Mutations in a nanobody modelled against a Parcubacteria ribonuclease H

The target was ribonuclease H from the Parcubacteria group, possibly a single domain of the protein: MFQKNNITIYTDGSSRGNPGPGGFASIVVINDERVIELGGHDKHTTNNKMELMGVIEGLKVSLGHVTQDIQTVKVYSDSKYVLQGITTWIHNWKKNNWRTAAKKEVLNQELWQELDKTVETVSQKKVKIEWHYVKGHADNPYNNRADIIATTSADIGETKIMFDGDFTEWHKRFD

The starting nanobody, numbered sequentially and not by an antibody scheme, was: QVQLQESGGGLVQPGGSLRLSCAASGTSVGSNVMGWYRQAPGKERELVASILSLGPIYYAESVEGRFTISRDNVKNTLYLQMNSLKPEDTAMYYCRDYTTGSWGQGTQVTVSS

Co-folded model of the target and the binder:
């Protein structure tokens, strides 16, 4: 019998306008044993900020659960903005002191700096971070759950969707 | 070395108020995902309130409107203000730093007439 020792994070962000009310979600699944669901609202934000928030907060929560047996942290997002930024654009931003080629500040610089710092901290625990793109409207129920949390948080304006408990109890919600 | 030290618990009458503190060392309350849990006798530990690294706050339905989570980054301390206390709030209250995985030792809150 094999144990799969990983942490999987499903993220999503949504907004009603650019800027406008928005919400984010992060679902941290630990080793098929524990699940932590995070969601939040912002009255005045953008979709890209909410996508960043979901990833940052999910990674931060995962740090407390990276034991010696955890080999991989897998991050699932439908945001090409976040994925291209963290895997590609951030290298030049750091070299250019966080300015674009046009000598303007990088949009969302503070969130990008926080994500970069968080990624570095996770990497120092000798764990591989995998970045996975999930096409929107896919048949992945966990990404669909993250979308529901993010859009509900954007619409209702409350941060009330929290789960922290057993994977089996959580998973029953999908049957 | 990360340490979380709770204080501020005690015996209080129904309707009363208490403020719990969680003093942290070796970690940053202002940069981390933090929360308060409680465990009543014979029950499992349950989440009461949390504050995410970038500010969003969660409250359990049973305490919403009565409890307030906050933090002081200068004192590196997490707080739980508990108002309108009920006998059902009687429990050992624990501070948790989700980012480091650390727990405090707990502080007892007893609400009794």
């Amino acid at each position: 019998m094999f144990q799969k020792n990983n942490i999987t994070i499903y993220t999503d962000g949504s907004s009603r306008g650019n800027p406008g009310p928005g919400g984010f979600a992060s679902i941290v699944v630990i080793n098929d044993e524990r699940v932590i669901e995070l969601g939040g609202h912002d009255k005045h934000t953008t979709n890209n900020k909410m996508e960043l928030m979901g990833v940052i907060e999910g990674l931060k929560v995962s740090l407390g659960h990276v034991t010696q047996d955890i080999q991989t942290v897998k991050v699932y997002s439908d945001s090409k903005y976040v994925l291209q930024g963290i895997t590609t654009w951030i290298h030049n931003w750091k070299k250019n002191n966080w300015r674009t080629a046009a000598k303007k500040e990088v949009l969302n610089q503070e969130l990008w700096q926080e994500l970069d710092k968080t990624v570095e901290t996770v990497s120092q625990k000798k764990v591989k971070i995998e970045w996975h793109y999930v096409k929107g409207h896919a048949d992945n129920p966990y990404n669909n759950r993250a979308d529901i949390i993010a859009t509900t948080s954007a619409d209702i304006g409350e941060t009330k969707i929290m789960f922290d408990g057993d994977f089996t109890e959580w998973h029953k919600r999908f049957d | 070395q990360v340490q979380l030290q709770e204080s501020g618990g005690g015996l209080v009458q129904p309707g009363g108020s208490l403020r719990l503190s969680c003093a942290a060392s070796g970690t940053s309350v202002g940069s981390n995902v933090m929360g308060w849990y409680r465990q009543a006798p014979g029950k499992e530990r349950e989440l009461v309130a949390s504050i995410l690294s970038l500010g969003p706050i969660y409250y359990a339905e049973s305490v919403e409107g009565r409890f307030t989570i906050s933090r002081d980054n200068v004192k590196n301390t997490l707080y739980l203000q508990m108002n309108s206390l009920k006998p059902e709030d009687t429990a050992m209250y624990y501070c948790r730093d989700y980012t480091t995985g650390s727990w405090g030792q707990g502080t007892q809150v007893t609400v009794s007439s």

All structures here were computed, and each outcome rests on a prediction of the interface, not on a measured affinity.

Trial 1. The mutation L52W was made in CDR2 of the starting design, which served as the first template. The binder's Leu52 lay against Phe24, on a target strand, and Glu57, on a target helix. Predicted affinity decreased sharply. The variant could not be placed reliably on the target, perhaps because the rigid indole needed more room than the gap between strand and helix offered.

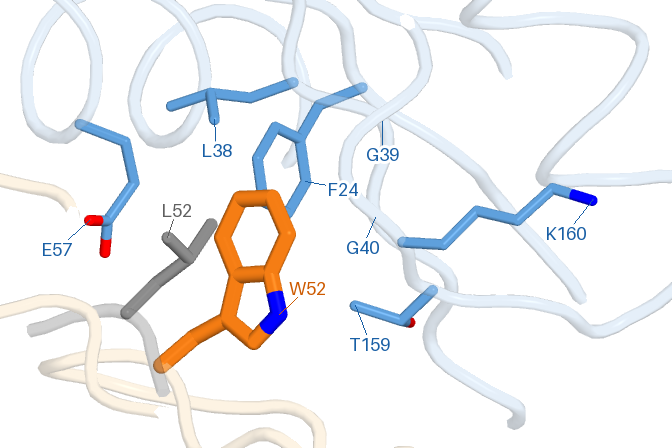
L52W near Phe24, Leu38 and Glu57, with the old side chain in gray, the new one in orange and target residues in blue. Only one of the repeated predictions is pictured each time, with dashes for its possible hydrogen bonds; the description keeps to bonds found in a majority of the models.

Trial 2. S53D altered the next CDR2 residue. Ser53 rested against the target's Lys60 and hydrogen-bonded to it, while its backbone bonded to Glu57. The variant came out far behind in the prediction, and its position on the target was uncertain. An aspartate might have paired with Lys60, but it also brought negative charge toward the target's Glu57 and Glu114, and repulsion may have prevailed.

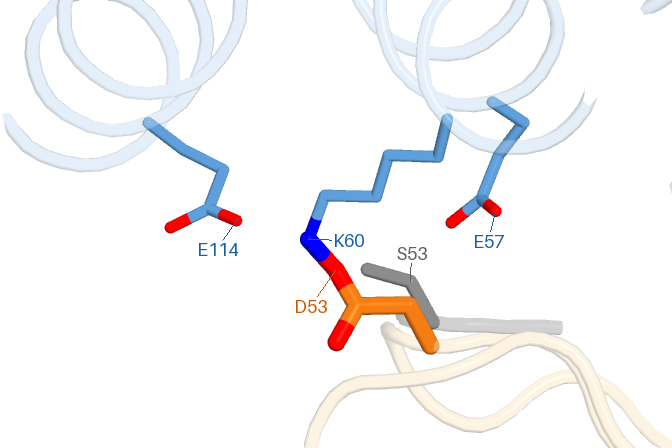
S53D with the target's Glu57, Lys60 and Glu114.

Trial 3. S53G removed the side chain of the same serine, which engaged the target's Lys60 beside the backbone bond to Glu57. The modelled interface deteriorated, though less than with aspartate. Gly53 kept the backbone bond but lost touch with Lys60. Together, the two variants suggested that a small, neutral hydroxyl suited this spot among charged target residues.

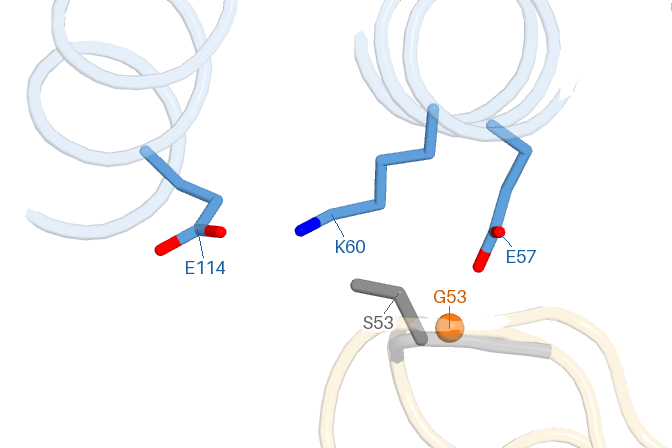
S53G beside Glu57, Lys60 and Glu114 of the target.

Trial 4. L52G took away the leucine side chain that met the target's Phe24 and Glu57. Predicted affinity decreased steeply, and no dependable binding geometry emerged. Glycine presumably left a cavity and made the loop more flexible, so removing bulk here was no better tolerated than adding it.

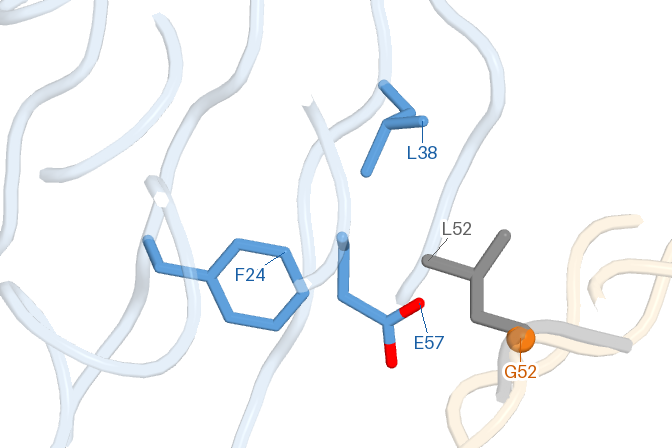
L52G with the target's Phe24, Leu38 and Glu57.

Trial 5. T99W was a mutation in CDR3, where Thr99 touched the target's Leu63 and shared a main-chain hydrogen bond with Gly64. The modelled interface deteriorated severely, leaving no trustworthy arrangement of the two proteins. A bond between backbones requires close approach, which a tryptophan against this helix may have prevented.

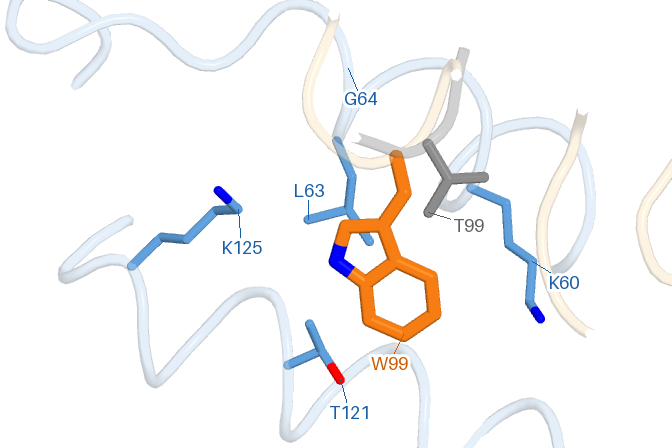
T99W near the target's Lys60, Leu63 and Gly64.

Trial 6. L52N put an amide of roughly leucine's size in place of the hydrocarbon that contacted the target's Phe24 and Glu57. This variant fell far behind in the prediction and had no well-defined placement. Similar size was evidently not enough. Burying an amide against an aromatic ring probably cost hydration without supplying good hydrogen bonds in return.

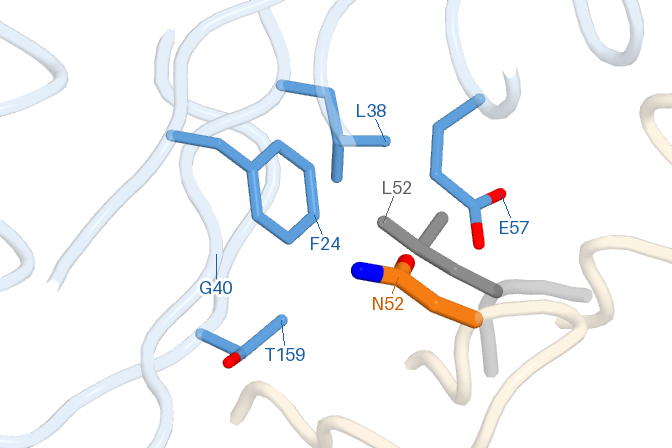
L52N among the target's Phe24, Leu38, Gly40 and Glu57.

Trial 7. With L52T, a short, branched residue bearing a hydroxyl replaced the leucine between the target's Phe24 and Glu57. There was a large decrease in predicted affinity, and the complex could not be modelled with confidence. Threonine's shorter reach and its polarity were both plausible causes.

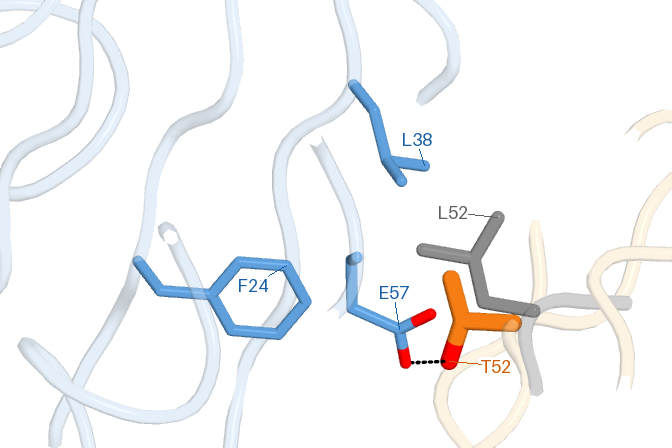
L52T shown with Phe24, Leu38 and Glu57 of the target.

Trial 8. L52V kept a pure hydrocarbon at the position touching the target's Phe24 and Glu57, but made it one carbon smaller. The modelled interface deteriorated greatly, again without a reliable docking arrangement. Hydrophobicity alone therefore seemed insufficient. Valine branches next to the backbone and probably could not reach the surface that leucine covered.

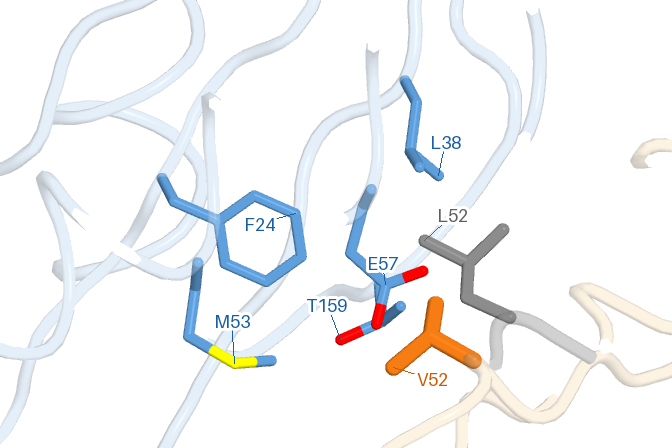
L52V near the target's Phe24, Leu38, Met53 and Glu57.

Trial 9. P56N replaced a CDR2 proline that leaned on the target's Phe24 and Met53. The variant came out ahead in the prediction and became the template. Asn56 stayed against Phe24, exchanged the Met53 contact for one with the target's Thr159, and hydrogen-bonded to the backbone of His41 in a target strand. Proline has no hydrogen-bond donor, so the new polar link was a likely source of the gain, although freeing the loop from the proline ring may also have helped.

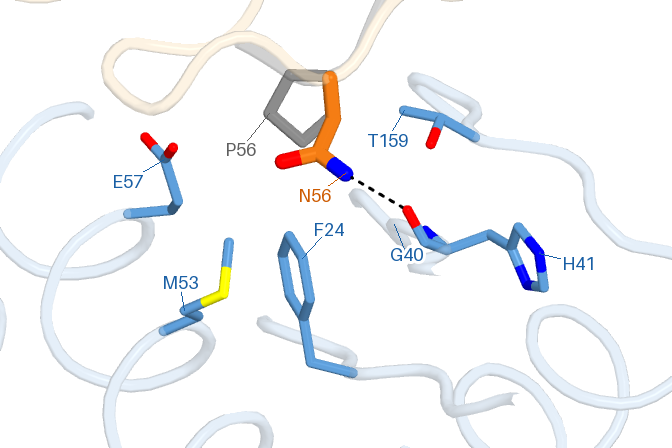
P56N with the target's Phe24, His41, Met53 and Thr159.

Trial 10. S31D was made in CDR1 of the P56N template, where Ser31 bonded to the target's Lys60 through its backbone. Predicted affinity increased, and the mutation was carried forward. Asp31 preserved that bond and added a salt bridge to the target's Lys117. The binder's Ser53 also recovered a hydrogen bond to Lys60 seen in the starting design. The carboxylate probably suited this site because it faced lysines, whereas at position 53 it had glutamates for neighbours as well.

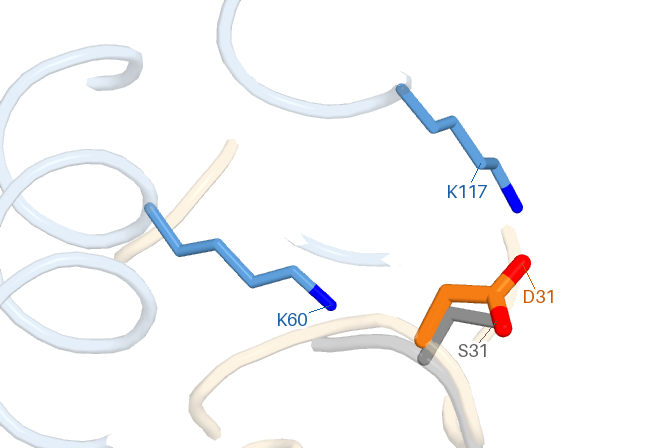
S31D with the target's Lys60 and Lys117.

Trial 11. L52S was tested on the template that now carried S31D/P56N, in which Leu52 still sat against the target's Phe24 and Glu57. The variant came out far behind in the prediction, with no credible bound orientation. Serine was likely too small and too polar to stand in for leucine, and the gains elsewhere did not compensate.

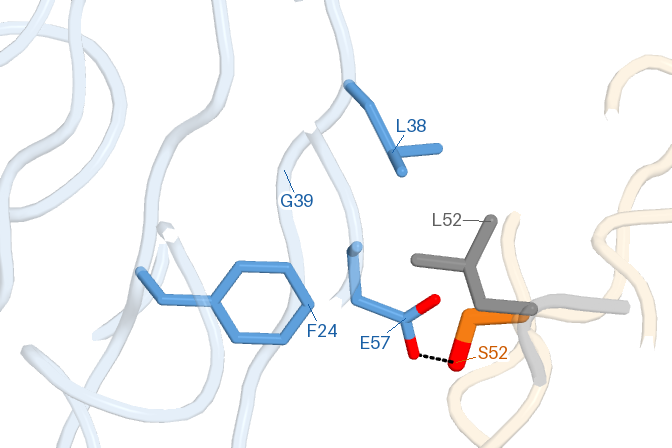
L52S beside the target's Phe24, Leu38, Gly39 and Glu57.

Trial 12. L54V shortened another CDR2 leucine, which nestled against Met53, Ile56 and Glu57 on a target helix and bonded to Glu57 through its backbone. Predicted affinity decreased substantially. Val54 retained the backbone bond and the contacts with Met53 and Glu57, but no longer reached Ile56. The size of the setback suggested that filling this hydrophobic patch to its full depth mattered.

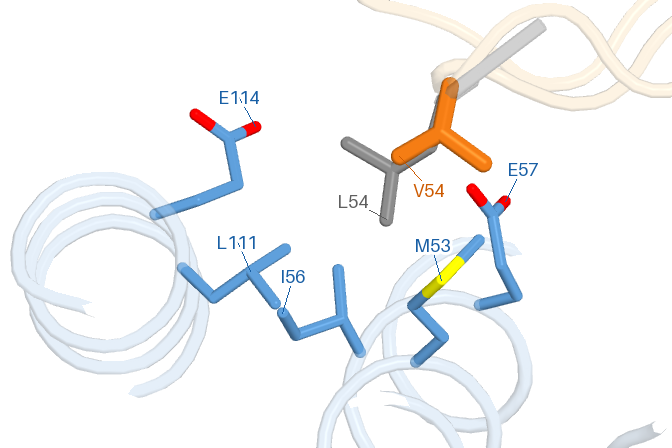
L54V against Met53, Ile56 and Glu57 of the target.

Trial 13. L52R introduced a long, positively charged side chain where leucine met the target's Phe24 and Glu57. The modelled interface deteriorated drastically, and the binder's placement became unreliable. A salt bridge to Glu57 was conceivable, but fitting a large guanidinium group into a largely nonpolar site probably cost more than such pairing could repay.

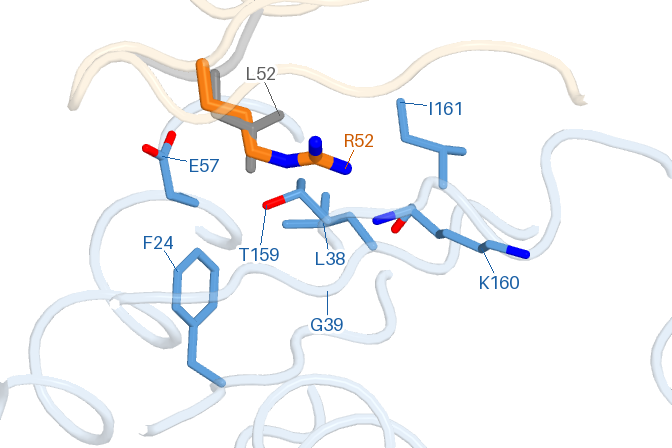
L52R laid onto the template's pose, with the target's Phe24, Leu38, Glu57 and Thr159.

Trial 14. L52M exchanged the branched leucine on the target's Phe24 and Glu57 for a longer, flexible, nonpolar chain. It finished far behind the template in the prediction. Met52 kept those contacts and extended to the target's Leu38, Gly39, Gly40 and Thr159. Elsewhere, however, the binder's Asp31 lost its bonds to Lys60 and Lys117, and its framework Tyr37 lost a hydrogen bond to the target's Asp164. The extra length may have shifted the whole binder, so that a wider local contact came at the expense of distant polar ones.

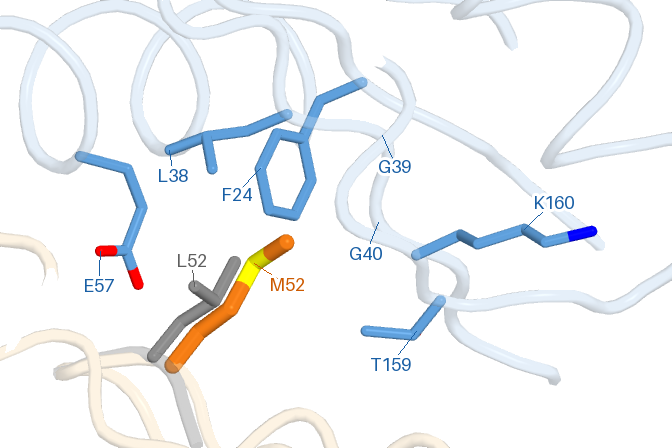
L52M with the target's Phe24, Leu38, Gly39, Gly40, Glu57 and Thr159.

Trial 15. Y98L replaced a CDR3 tyrosine that lay on the target's Ile36 and Ile161. The modelled interface improved, and this variant became the template. Leu98 only grazed the target's Lys60, Val61 and Gly64, so its own contacts did not explain the gain. Other binder residues shifted: Leu47 moved from Ile161 to the target's Met162, Tyr58 also reached Met162, and Leu52 picked up Leu38, while Asn56 and Tyr58 left Thr159. Removing the bulky ring may have let the binder settle more comfortably.

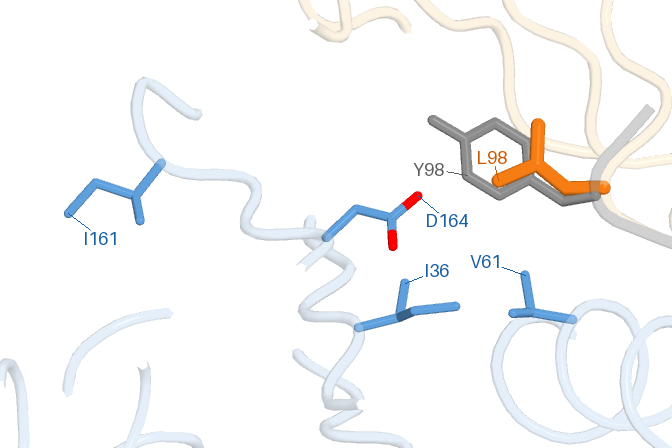
Y98L near the target's Ile36, Val61, Ile161 and Asp164.

Trial 16. Y58F removed the hydroxyl from a CDR2 tyrosine that rested along the target loop of Lys160, Ile161 and Met162. Predicted affinity was essentially unchanged, and the template kept its tyrosine. Phe58 touched the same residues, which suggested that the ring made the contact and the hydroxyl added little.

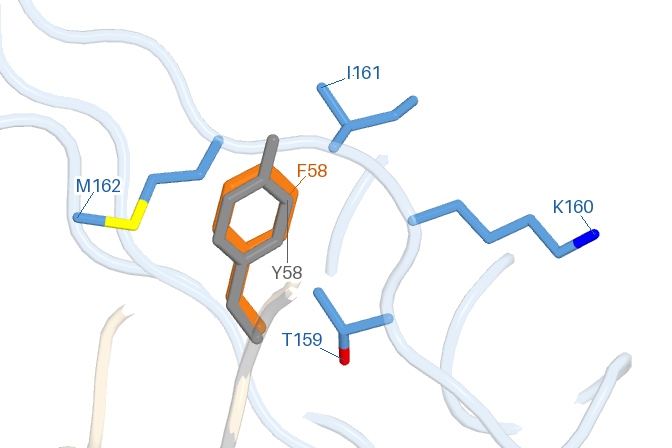
Y58F along the target's Thr159, Lys160, Ile161 and Met162.

The best design overall carried S31D/P56N/Y98L and came out far ahead of the starting nanobody in the prediction, with a confidently modelled interface. Its sequence was: QVQLQESGGGLVQPGGSLRLSCAASGTSVGDNVMGWYRQAPGKERELVASILSLGNIYYAESVEGRFTISRDNVKNTLYLQMNSLKPEDTAMYYCRDLTTGSWGQGTQVTVSS

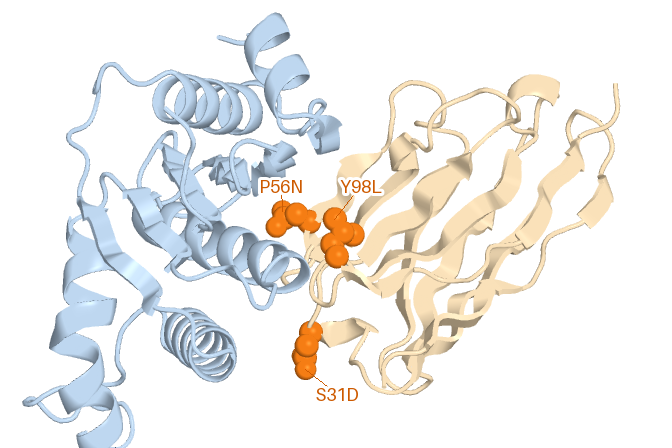
The whole final complex, with the target in pale blue, the binder in pale orange and the side chains that differ from the start as orange spheres.

The predictions favored a binder whose CDR2 fitted closely between the target's Phe24 and the helix running through Met53, Ile56, Glu57 and Lys60. Position 52 called for leucine, since every replacement tried, whether smaller, larger, polar or charged, was far worse. Position 54 needed a hydrophobic side chain long enough to reach Ile56. Position 53 was best as serine, bonding to Glu57 and Lys60, and position 56 benefited from an amide able to bond to the backbone of His41. Either tyrosine or phenylalanine served at position 58, against the loop from Lys160 to Met162.

Outside CDR2, the predictions favored aspartate at position 31, near the target's lysines, although its salt bridge to Lys117 was not evident in the final model. They also preferred leucine to tyrosine at 98, and the compact threonine at 99, whose backbone paired with the target's Gly64. The binder's Val33 on the target's Val61, Leu47 and Ser50 on Met162, and Tyr37 and Arg96 bonding to Asp164 completed the interface, but were not varied. The changes to avoid were replacing Leu52, shortening Leu54, putting an acid or glycine at 53, and adding a bulky ring at 99.